# A minibinder against Phhb, residue by residue

Our target is the Phhb protein from the yeast Scheffersomyces.

Here is its sequence, which may cover just one domain: MSKLLGSKVVLEQLKVINSLGKTNRWSLQPLATNNGSSYLTAKYQLKTFKTTWKFLNEVAKTADELRHHPTIETTYNKIDIKLTTHDEENHVTELDLELAKAIEEIYTTKFDKSAS

And here is our starting design, a minibinder of 85 residues: SSSPMSFAEVLRLMQRLAERFLRERDESGEEELEIPAAFPSPFPFRLRYFDRDGYYVDMEAEPLEDEDGRPFFRIRMRRGRRKRN

This is the structural model for those sequences.
Amino acid sequence: MSKLLGSKVVLEQLKVINSLGKTNRWSLQPLATNNGSSYLTAKYQLKTFKTTWKFLNEVAKTADELRHHPTIETTYNKIDIKLTTHDEENHVTELDLELAKAIEEIYTTKFDKSAS
Amino acid sequence: SSSPMSFAEVLRLMQRLAERFLRERDESGEEELEIPAAFPSPFPFRLRYFDRDGYYVDMEAEPLEDEDGRPFFRIRMRRGRRKRN
Repeated sequence: MSKLLGSKVVLEQLKVINSLGKTNRWSLQPLATNNGSSYLTAKYQLKTFKTTWKFLNEVAKTADELRHHPTIETTYNKIDIKLTTHDEENHVTELDLELAKAIEEIYTTKFDKSAS
Repeated sequence: SSSPMSFAEVLRLMQRLAERFLRERDESGEEELEIPAAFPSPFPFRLRYFDRDGYYVDMEAEPLEDEDGRPFFRIRMRRGRRKRN
């Protein structure tokens, strides 16, 4: 129980995370594999190749600091991030939420010039 | 012999390679290299990049363990010109 989080708890925490950027960008998605496995996902879009990689480098540095790492797929200036805890049979844990919050904070404080 | 790389260091290596490939626009190719990792990772990470002319770079870093249980990434890199549509 302490390792695994119920979907209702996760969704409430995502509302907090999404409030940082005034978006609904972070969501919980099911995996088609087993027993309610799932992942957190968000999409980001930056203006240029250079800015996109500056953001990705900040994300990677934070992931190393937290010792928890995302799946990242980037296409041109679009970024798709997925978070789950493999050692918990691909269920969302507190580590996934902590990293999602940190990523959203990086974006809103350093890369989103329209945020207040 | 070489020091294991952090996630951020692997990502920067992939960034430098992608920037070089996109600038040079070599003929289509596929390459592979292996990088010792400072951490175990349960998921591959992927970089798929293309410019507006359809020249693409597609990289995937697959996490693996060697015979001694040491983590490493196998980075597969593909590049070339993509057809529109």

Let's walk around the site. On one side, the target presents a helical face that runs from F49 and W53 through L56, N57 and A60 to D64. Alongside lies a target strand, T71 to T75, followed by Y76, while nearby target loops supply R67, H69, P70 and H86. The binder lays its first helix against the helical face, pairs its second strand with the target strand, and reaches the loops with a loop of its own.

Keep in mind that all the structures and binding effects here are computed, not observed. At each step, a script makes one or more substitutions in the running best, and we compare the result with that design.

## The strand's end and the helical face

We begin with binder R52→Q, which makes the predicted interaction with the target neither stronger nor weaker. This residue sits in the loop after the binder's second strand. The arginine only grazes target Y76, and the glutamine finds no consistent partner, so there seems to be little at stake. We keep the starting design.

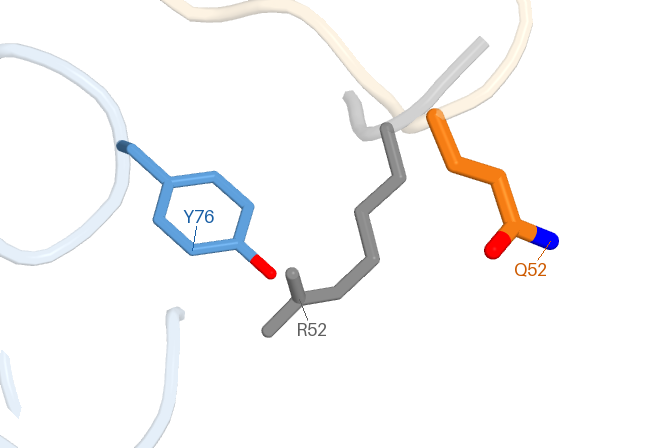
Binder R52→Q beside target Y76, with the old side chain in gray, the new one in orange and target residues in blue. Only one of the repeated predictions is pictured each time, with dashes for its possible hydrogen bonds; some don't hold up in repeat predictions, and the text doesn't count them.

Now a change is made to the binder's first helix: Q15→V. The predicted outcome for binding is a decline. Glutamine does two jobs here, resting against target W53 and hydrogen bonding to target N57. Valine, short and nonpolar, manages only the first. Binder L11 also loses its contact with target W53, and binder R48 its salt bridge to target E73, so the cost may extend beyond one hydrogen bond. Q15 stays.

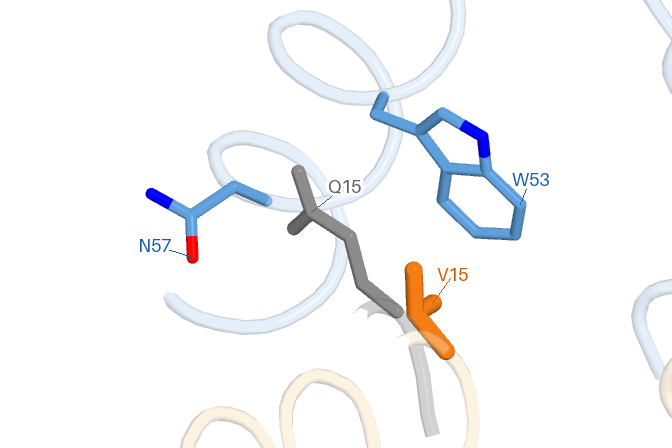
Binder Q15→V with target W53 and N57.

Next comes a double mutant, binder F7→R and F50→K; predicted binding is greatly diminished. Binder F7, at the start of the helix, nestles among target A60, A63, H69, P70 and I72, while binder F50, on the strand, leans on target T75. With both rings replaced by positive charges, the binder cannot be placed reliably. Lost nonpolar packing is a plausible cause, though we cannot divide the blame between the substitutions. Neither is kept.

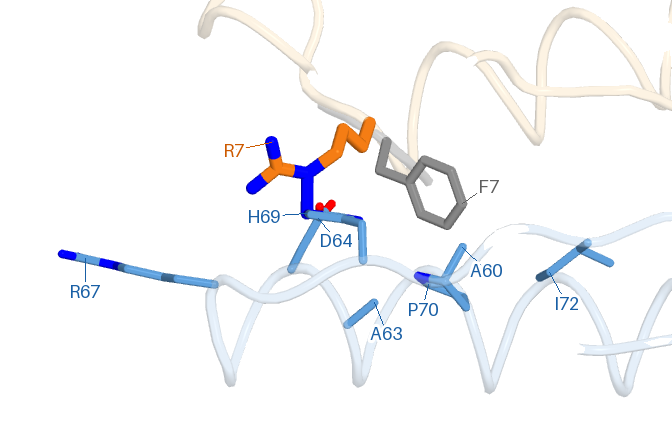
Binder F7→R among target A60, A63, D64, R67, H69, P70 and I72.

Introduced into this binder, F7→Y is a neutral change for predicted binding. Tyrosine still sits against target A60, H69 and P70, and its backbone still bonds to target D64. It gives up packing against target A63 and I72 but gains a hydrogen bond to the backbone of target P70. The trade appears roughly even, and we stay with phenylalanine.

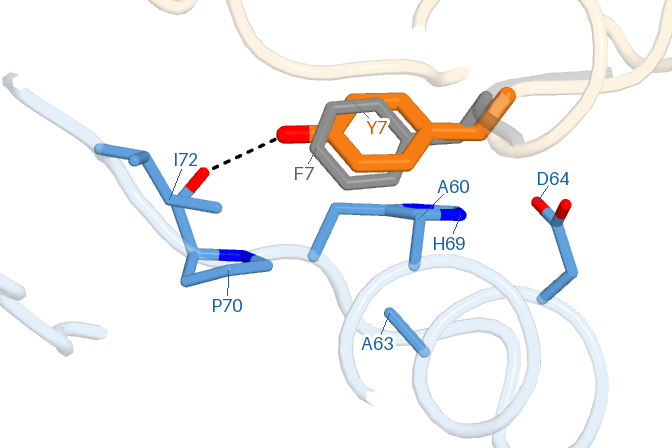
Binder F7→Y among target A60, A63, D64, H69, P70 and I72.

Relative to the running best, binder A8→Q leaves the modelled interaction about as strong as before. Either residue touches target A60 and hydrogen bonds to target D64 through its backbone, which may be why the longer side chain adds little. Over on the strand, binder R46 gains packing with target E73 and binder R48 a backbone bond with target Y76, without any clear benefit. Alanine remains.

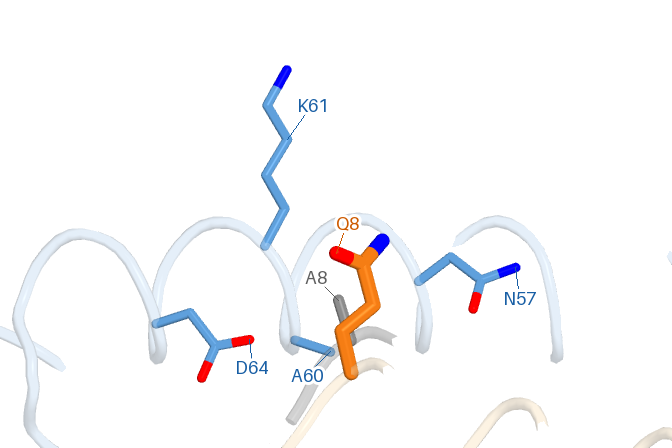
Binder A8→Q with target N57, A60, K61 and D64.

Our next change to the binder is F7→D. The computed outcome for binding is a steep decline. Think about what this asks of aspartate: a short, charged group that prefers water must replace a ring lying against the target's alanines, proline and isoleucine. No dependable bound arrangement emerges, so this explanation rests on the old contacts alone. We discard the substitution.

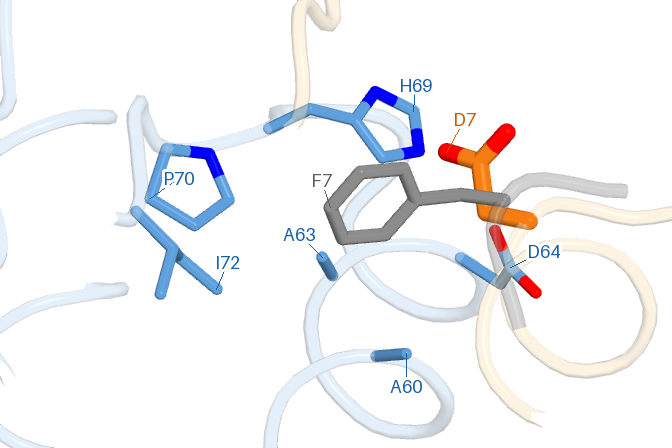
Binder F7→D with target A60, A63, D64, H69, P70 and I72.

Take the binder mutant F7→E; predicted binding is diminished. Of the ring's packing partners, glutamate retains only target H69. The backbone bond to target D64 goes, as does the contact between binder L11 and target W53. The decline is smaller than with aspartate, perhaps because a longer side chain has more freedom in placing its charge. We keep F7.

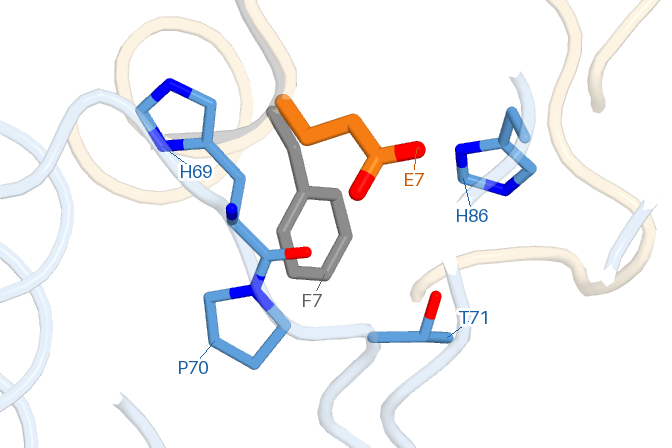
Binder F7→E, with the old binder laid onto the new pose, near target H69, P70, T71 and H86.

Introduced one turn along the binder's helix, L11→P is a major setback for predicted binding. Leucine spans target W53, L56 and A60, and with proline the binder has no trustworthy position on the target. Proline removes that branched side chain and also lacks the backbone NH that a helix relies on, so it probably harms both packing and fold. Leucine stays.

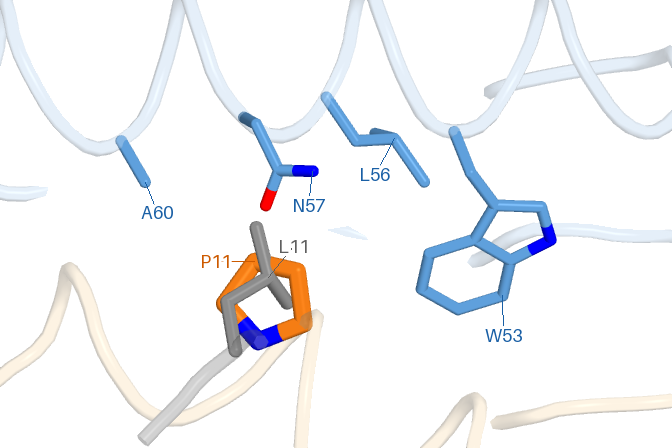
Binder L11→P facing target W53, L56, N57 and A60.

## The loop and the paired strands

Let's move to the binder's loop. Relative to the running best, F39→L makes the expected interaction neither stronger nor weaker. Phenylalanine rests on target H69, whereas leucine only brushes target R67 and H69. Apparently a smaller nonpolar residue is tolerated here, even with looser contact. The starting design is still our running best.

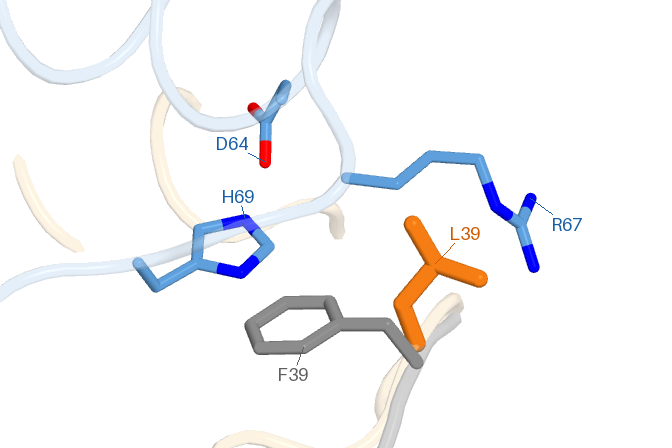
Binder F39→L near target D64, R67 and H69.

Now a change is made to the binder's second strand: R48→H. The predicted outcome for binding is a large improvement. Arginine forms a salt bridge with target E73 and pairs its backbone with target T74. Histidine keeps that pairing, hydrogen bonds to target E73, lies against target E73 and T75, and adds a backbone bond to target Y76.

Nearby, binder R46 settles against target E73, although binder Y49 loses its packing with target F49, and binder F50 with target T75. A reasonable reading is that the compact ring lets the strands fit together more closely, and that this is worth more than an exposed salt bridge. We carry H48 forward in the new running best.

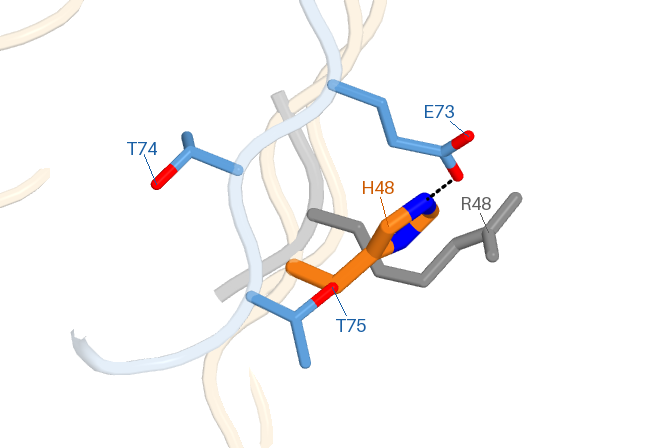
Binder R48→H across from target E73, T74 and T75.

## Around the target's tryptophan

Consider the binder mutant Q15→M with F45→L; modelled binding is sharply diminished. Methionine keeps the contact with target W53 and reaches target L56, but drops the hydrogen bond to target N57. At binder position 45, on the strand, both old and new residues merely skim target I72.

Elsewhere, binder L11 and L47 both come away from target W53, and binder L22 from target F49, though binder Y49 regains that partner. This suggests disturbed packing around the tryptophan, but we cannot assign it to either substitution alone. Both are dropped.

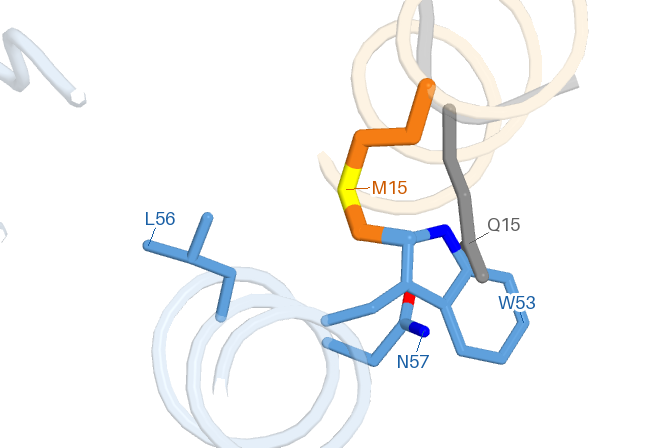
Binder Q15→M with target W53, L56 and N57.

## The target's loops and the residues facing them

Introduced into the binder's loop, F39→N is a setback for predicted binding. The ring's packing against target H69 gives way to a hydrogen bond with target R67. Binder Y49 also gains contacts with target F49 and W53, so the contacts alone don't explain the decline. Since leucine was tolerated, albeit before H48 arrived, this position may prefer a nonpolar side chain. We keep F39.

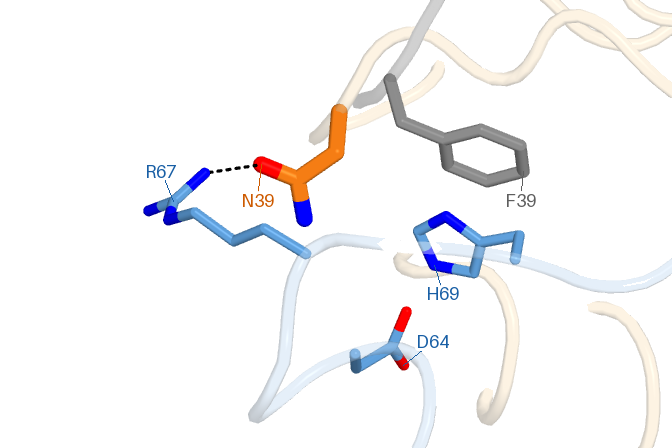
Binder F39→N near target D64, R67 and H69.

Relative to the running best, binder F7→K makes the predicted interaction much weaker. Where phenylalanine fits between the target's helix and its loop residues H69 and P70, lysine leaves us without a credible complex. Charges of both signs have now fared poorly here while tyrosine held level, which points to a preference for an uncharged ring. F7 stays.

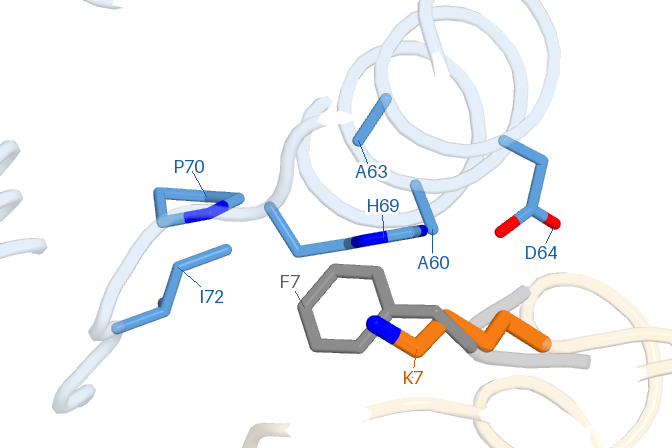
Binder F7→K among target A60, A63, D64, H69, P70 and I72.

Back in the binder's loop, the change is P42→R. The outcome for computed binding is essentially no change. Proline touches target H86, and arginine does the same while adding a hydrogen bond to it. Such a bond may simply replace the ones both groups would make with water. The substitution is not carried forward.

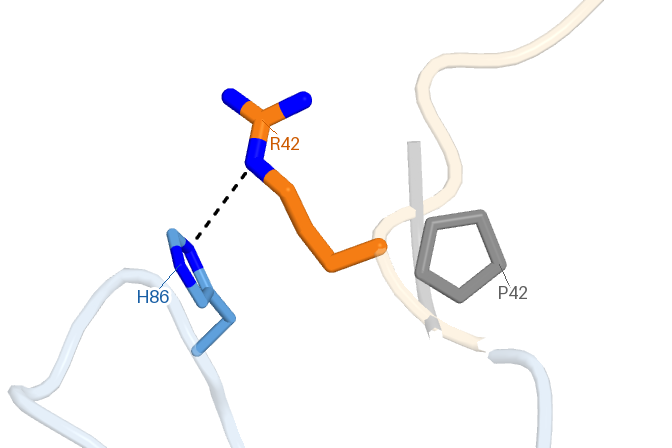
Binder P42→R beside target H86.

Now the binder mutant P42→N with P44→L; predicted binding is enhanced. Asparagine rests on target H86, as proline did. At the start of the binder's second strand, P44 makes only glancing contact with target T71 and I72, whereas L44 forms a backbone hydrogen bond with target I72. Binder L11 picks up target L56, and binder F39 picks up target D64 and R67, while binder F7 loses target I72 and binder F43 loses target T71.

Leucine has the backbone NH that proline lacks, so extended strand pairing is an attractive explanation. Neither substitution is tested alone, however, and the credit belongs to the pair. Both join H48 in the running best.

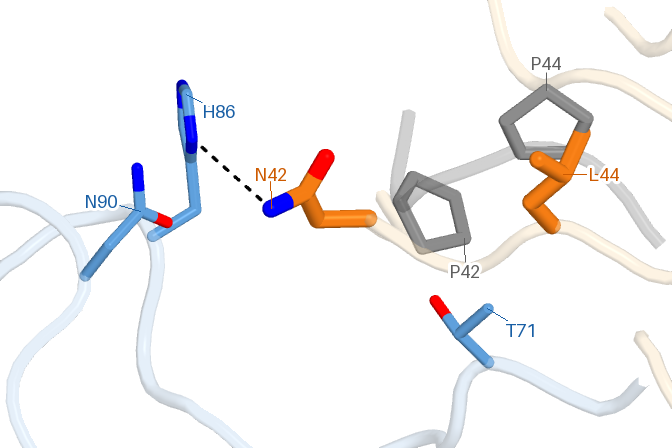
Binder P42→N and P44→L with target T71, H86 and N90.

Introduced together into this binder, N42→H and F43→P are neutral for predicted binding. Histidine keeps the contact with target H86 and adds a hydrogen bond, while proline takes over the ring's contact with target H69. Binder F7 regains target I72 but loses target A63. Once again, a hydrogen bond to target H86 brings no evident gain, and the running best stands.

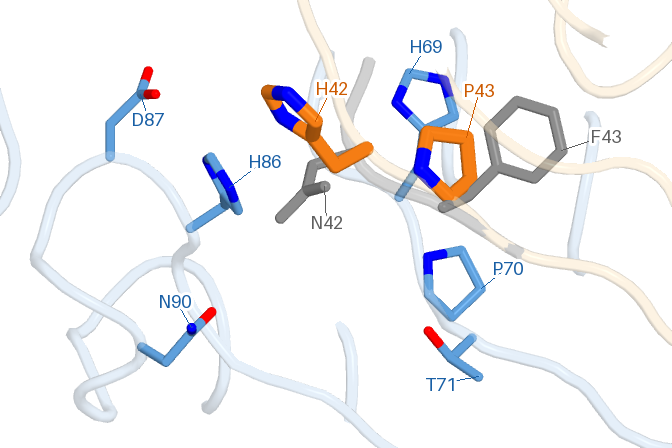
Binder N42→H and F43→P with target H69, P70, T71, H86, D87 and N90.

## The whole interface

Our best design overall carries P42→N, P44→L and R48→H. It is predicted to bind far better than the start, and its interface is modelled with confidence.

Here is its sequence: SSSPMSFAEVLRLMQRLAERFLRERDESGEEELEIPAAFPSNFLFRLHYFDRDGYYVDMEAEPLEDEDGRPFFRIRMRRGRRKRN

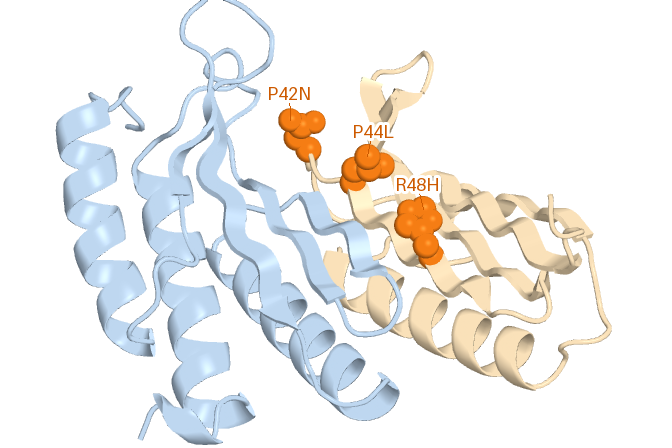
The whole final complex, with the target in pale blue, the binder in pale orange and the side chains that differ from the start as orange spheres.

So what does this target want? On its helical face, the predictions favor an aromatic ring at binder position 7, either phenylalanine or tyrosine, with the start of the binder's helix hydrogen bonding to target D64. They favor keeping leucine at binder position 11, against target W53, L56 and A60, and glutamine at binder position 15, where it both touches target W53 and bonds to target N57.

Along the strand, they favor backbone pairing with target I72, T74 and Y76, and histidine at binder position 48 lying across target E73 and T75. Binder F45 and L47 supply nonpolar packing against target W53. In and beside the binder's loop, position 39 seems to need a nonpolar side chain, position 42 accepts variety, and N42 with L44 is preferred to the two prolines.

As for what to avoid in the binder, the predictions argue against a charge at position 7, proline at 11, valine at 15, asparagine at 39, and the pairing of M15 with L45. Nor do they reliably reward an extra side-chain hydrogen bond to the target's loops. They favor a binder that preserves its helical packing while pairing more fully with the target's strand.